Side-chain changes in a minibinder against a HEPN domain protein

The target is a MAE-28990/MAE-18760-like HEPN domain-containing protein.

Target sequence: MNIVDIRAQMEEELTWRQNEIRFLRNQLSYISADQDKKRYRKSLVVMLYAHFEGFCKTVLLIYVDAINHLRIKRNEANPYIKTASLADVFKAYANLDKKCALFKHALPQDEKLHLFSRQVDFVNMIDALWQETAEIPESVIDTESNLKPVVLRKILFRLGFPYDCFAGYEGKINFLLEKRNSIAHGSGKEGLEEKEYSEVETASFAVMEKILKLVIEALENKTYLSVV

Starting binder, 91 residues: GEEQAKKNVRRALDRFFDGADDWSDALDKARAASKADDDAQNNGSVSKKDKRRFKRDHQRASRVAARKFRNHRKQGRRFARALKALREAQQ

All structures and effects described here are computational predictions, evaluated where the two chains meet, and none has been measured.

The starting binder serves as the template until a better mutant replaces it. The first mutant combines F17→L in helix 1 with L83→A in helix 2. In the template, F17 rests against target R39 and Y40, and L83 against target Q27 and Y30. Predicted affinity falls sharply. The binder can no longer be placed reliably on the target, so no new contacts can be described. Shrinking two hydrophobic side chains at once may remove too much support, but their effects cannot be separated.

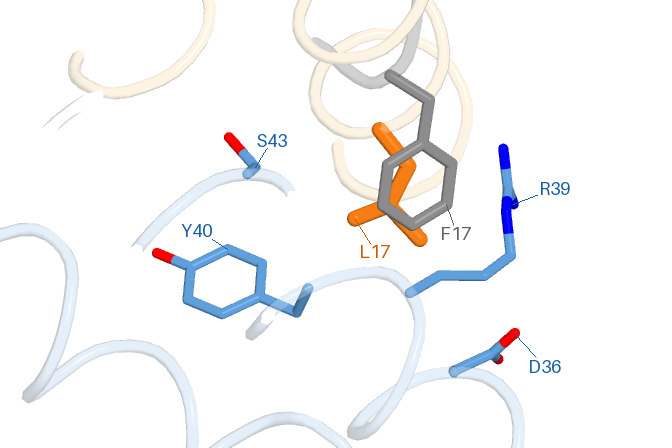
F17→L beside target D36, R39, Y40 and S43, with the old side chain in gray, the new one in orange and target residues in blue. Here and below, any dashes link polar atoms that lie close in one sampled model; the description keeps to bonds found in a majority of the models.

The next mutant carries R10→N and H58→R. Binder R10, in helix 1, forms a salt bridge with target D36, while H58, in helix 2, has no stable partner. This is expected to be a much weaker binder. Neither new residue holds a contact, the binder shifts, and helix 1 loses interactions with target R39, S43 and V46. The salt bridge may help position that helix, although the added arginine could also be responsible.

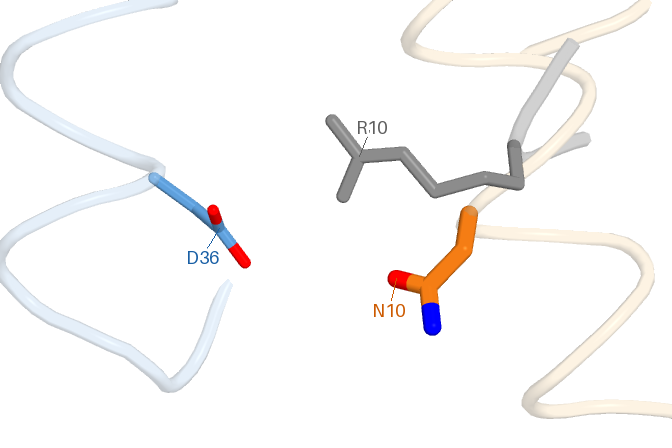
R10→N and target D36.

L13→K places a charge in helix 1, where leucine lies against target D36 and Y40. A large drop in predicted affinity follows. K13 pairs with target D36, but binder R10 loses its own bridge to that residue, and binder D21 separates from target R39. The lysine apparently displaces an existing ion pair while giving up hydrophobic packing.

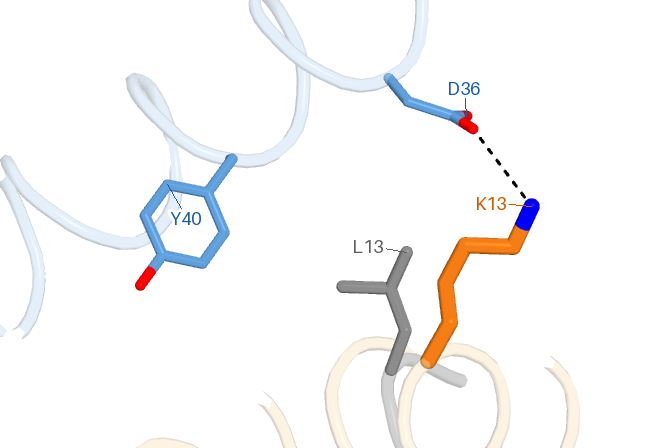
L13→K with target D36 and Y40.

S24→A and R77→S alter one position in each helix. S24 only grazes target V46, R180 and A184, whereas R77 forms a salt bridge with target E20. Predicted affinity falls. A24 settles against target I183 and A184, but S77 has no lasting contact. The lost charge pair plausibly outweighs the new packing, though neither change is tested alone.

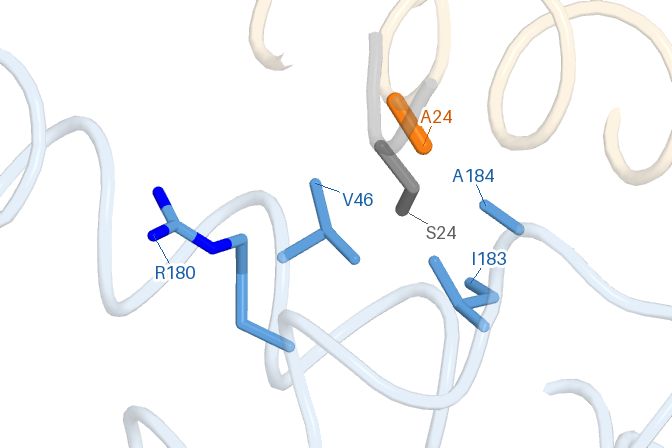
S24→A among target V46, R180, I183 and A184.

H58→F puts a hydrophobic ring at a helix 2 position that makes no consistent contact in the template. The mutant is expected to bind more weakly. F58 merely brushes target S145, while elsewhere binder F79 gains a contact with target Q27 and binder S34 loses one with target E144. These small differences do not clearly explain the result.

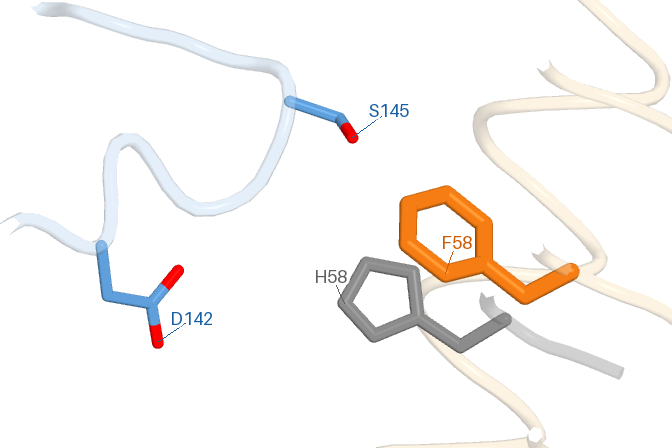
H58→F near target D142 and S145.

R31→N shortens a helix 1 residue that lies along target S145 and N146 and hydrogen bonds to target N181, close to the like charge of target R180. The prediction is for a weaker binder. N31 makes only glancing contact with target S145 and R180. Any relief from charge repulsion seems too small to repay the lost packing and hydrogen bond.

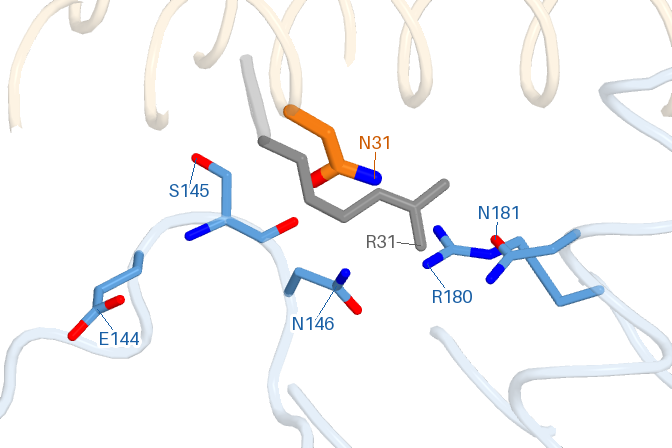
R31→N with target E144, S145, N146, R180 and N181.

G76→L adds a branched side chain in helix 2, where glycine just reaches target L24. Predicted affinity falls steeply, and the model finds no dependable arrangement of the complex. Glycine lets helices approach each other closely, so there is probably no room for leucine here.

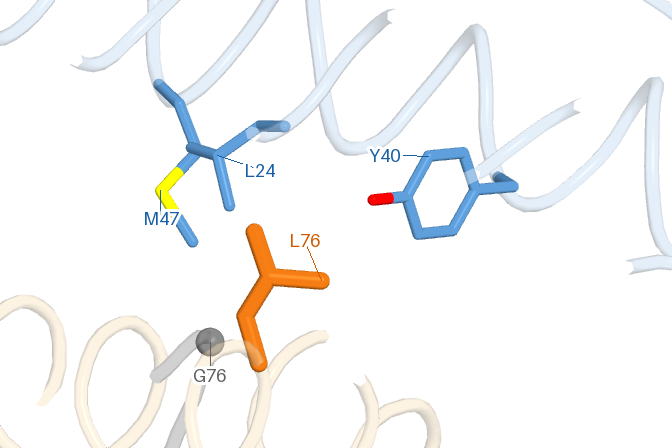
G76→L beside target L24, Y40 and M47.

L83→F enlarges the helix 2 leucine that sits against target Q27 and Y30. The result is expected to be a far weaker binder. Its placement on the target is too uncertain to assign contacts. A rigid aromatic ring may fit poorly in a space that accommodates leucine, even though both are hydrophobic.

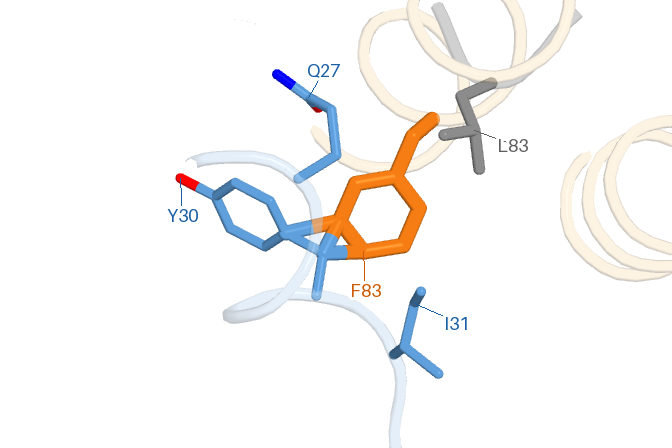
L83→F with target Q27, Y30 and I31.

R31→H is combined with S62→E in helix 2. R31 contacts target S145, N146 and N181 and lies near target R180, while S62 only skims target S145. Predicted affinity rises, and both changes enter the template. H31 hydrogen bonds to the backbone of target E144 and leans on target N146. Target R180 now forms a salt bridge with binder D28 and a backbone hydrogen bond with binder S24, while binder E62 remains in marginal contact with target S145. A mostly neutral histidine may hold the target loop without repelling R180, although a contribution from E62 cannot be excluded.

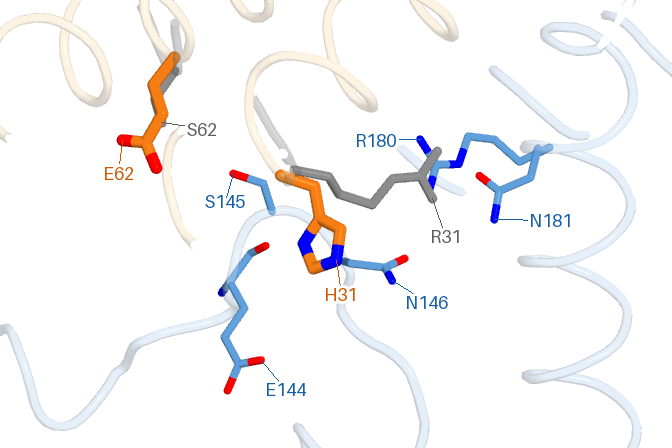
R31→H and S62→E with target E144, S145, N146, R180 and N181.

H31→N replaces the histidine that engages target E144 and N146, leaving E62 in place. Predicted affinity is much lower. N31 touches the target loop only lightly, and the hydrogen bond from binder S24 to target R180 disappears. Asparagine thus fares worse than either arginine or histidine here, probably because it is too short to engage the loop firmly.

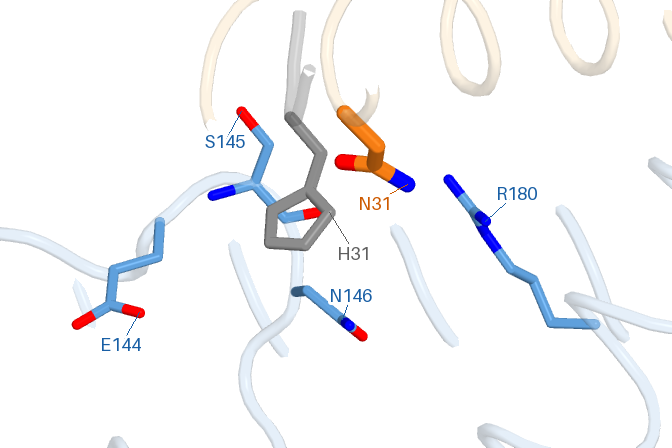
H31→N beside target E144, S145, N146 and R180.

S34→Y introduces a large aromatic residue farther along helix 1, where serine has only slight contact with target E144. The mutant is expected to be a stronger binder and becomes the template. Y34 lies against target D142 and E144 and hydrogen bonds to D142, and binder H58 gains a hydrogen bond to target S145. Tyrosine appears to span a gap that serine cannot, offering both a packing surface and a hydroxyl for the acidic loop.

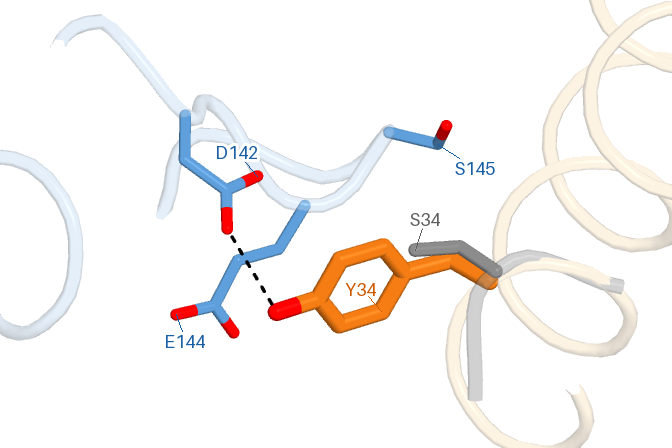
S34→Y with target D142, E144 and S145.

R73→V and F79→W both lie in helix 2. R73 runs along target W16, E20 and M47 and forms a salt bridge with E20, while F79 sits against target I31 and Y40. Together the changes lower predicted affinity greatly. V73 retains only target M47, whereas W79 keeps both earlier partners and adds target Q27. Binder F69, H72 and A80 also lose contacts. Removing the arginine's reach and charge is a likely cause, but the bulkier tryptophan may also displace the helix.

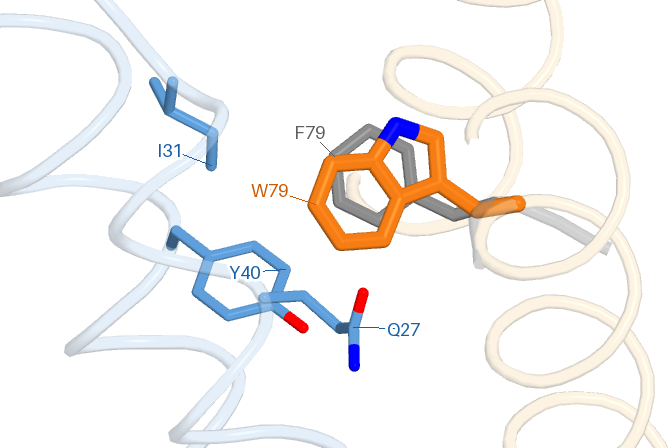
F79→W among target Q27, I31 and Y40.

G76→A adds a single methyl group to the glycine lying at the edge of contact with target L24. Predicted affinity declines. A76 does press against that leucine, but contacts are lost between binder A20 and target V46 and between binder F69 and target H51, along with the packing of binder Y34 on target D142. Taken with the leucine mutant, this suggests that even a small side chain here disturbs the fit between the helices.

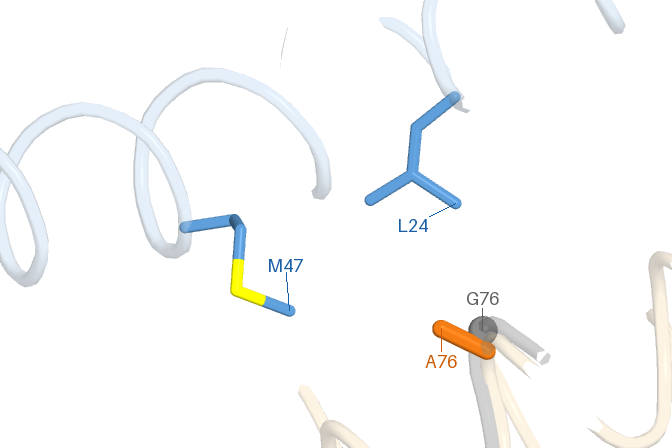
G76→A with target L24 and M47.

W23→L reduces the size of a helix 1 residue that contacts target V46 and A50. A stronger binder is predicted, and the change is carried into the template. L23 keeps only target V46, but binder F16 now reaches target L44 and M47, and binder H72 rests on target S43. Although binder L13 and F69 each lose some packing, the smaller side chain may allow the surrounding interface to seat more comfortably.

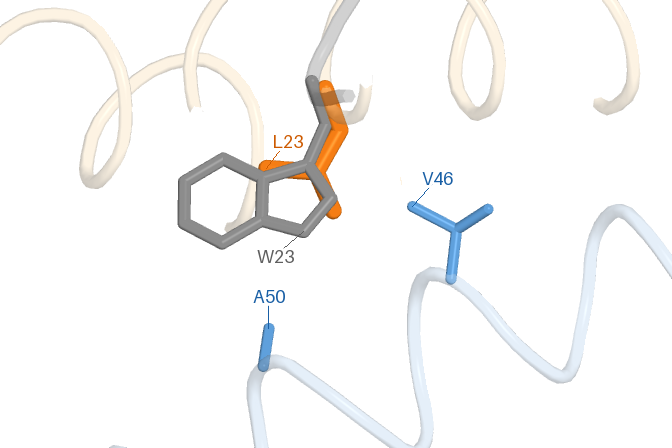
W23→L beside target V46 and A50.

D25→E and R73→K both preserve charge. D25, in helix 1, has no regular target partner, while R73 contacts target W16, E20 and M47. Predicted affinity is essentially unchanged, and the template is retained. E25 also stays clear of the target. K73 still lies along target E20 and M47, but without the salt bridge or the contact with target W16. A long, positive side chain may therefore be sufficient at this position.

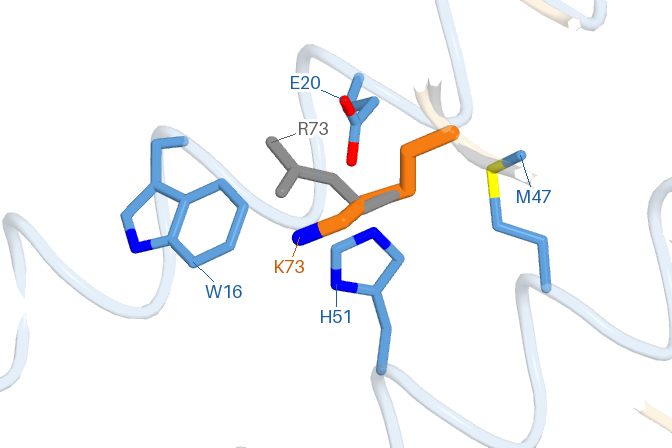
R73→K with target W16, E20, M47 and H51.

L27→K and D28→M change adjacent residues in helix 1. L27 rests on target Y49 and R180, and D28 forms a salt bridge with that same arginine. The mutant is expected to bind about as well as the template, which stays in place. K27 pairs with target E53, and M28 lies against target N181, A184 and H185. The two positions exchange packing and ionic roles, and the gains and losses seem to cancel.

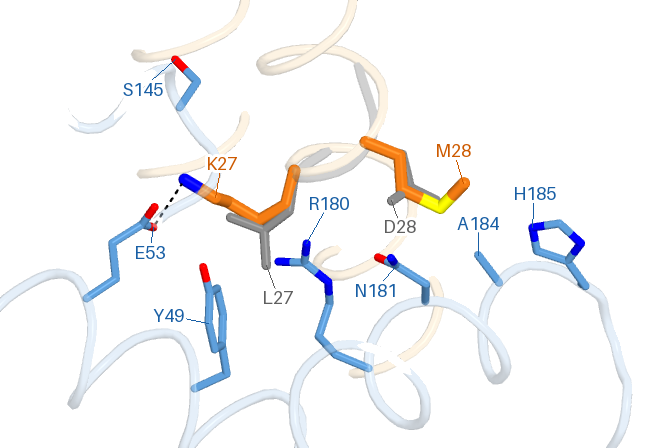
L27→K and D28→M with target Y49, E53, R180, N181, A184 and H185.

F17→D and D28→E alter the ring that covers target R39 and Y40 and the aspartate paired with target R180. Predicted affinity holds roughly level, and neither change is kept. D17 forms salt bridges with target R39 and K42, while E28 contacts target A184 and hydrogen bonds to target H185. Binder S24 and Y34 lose their hydrogen bonds to the target. Charge pairing with this basic patch may compensate for the missing ring, though the effect of D17 is not isolated.

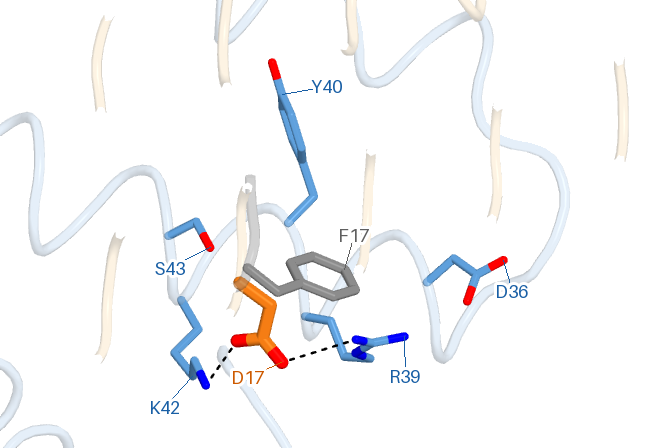
F17→D among target D36, R39, Y40, K42 and S43.

The best design in the series carries W23→L, R31→H, S34→Y and S62→E. It is expected to be a much stronger binder than the starting design, and its interface is predicted with confidence.

Best binder sequence: GEEQAKKNVRRALDRFFDGADDLSDALDKAHAAYKADDDAQNNGSVSKKDKRRFKRDHQRAERVAARKFRNHRKQGRRFARALKALREAQQ

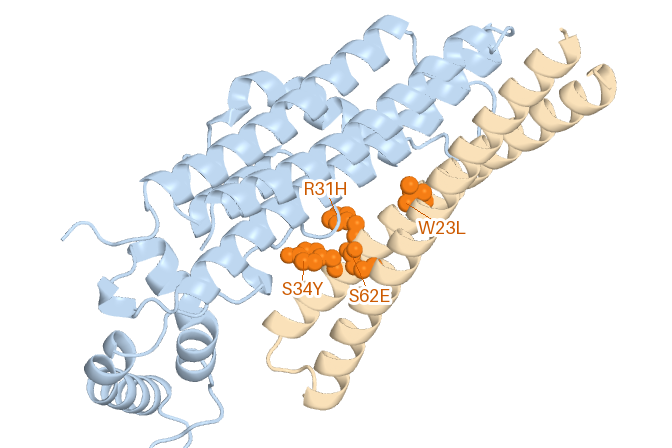
The whole complex, with the target in pale blue, the binder in pale orange and side chains that differ from the starting design as orange spheres.

The predictions favor a binder whose two helices fit closely against the target's helices while also engaging its loop from D142 to N146. In binder helix 1, F16, A20 and L23 cover the target surface from Y40 to M47, with leucine preferred to tryptophan at position 23. Binder R10 supplies a positive partner for target D36, and L13 is better left hydrophobic than changed to lysine. At the loop, the favored residues are rings that can both pack and hydrogen bond, namely binder H31, modelled together with E62, and Y34.

In binder helix 2, the predictions favor glycine at 76, leucine at 83 against target Y30, and long, positive side chains at 73 and 77 facing target E20, although the evidence for those two comes from paired changes. Binder F69, H72 and F79 provide further packing. Positions 17, 27 and 28 accept different chemistry in combinations that supply replacement contacts. The changes to avoid are added bulk at 76, phenylalanine at 83 and asparagine at 31, and more generally any new contact that comes at the cost of the fit elsewhere.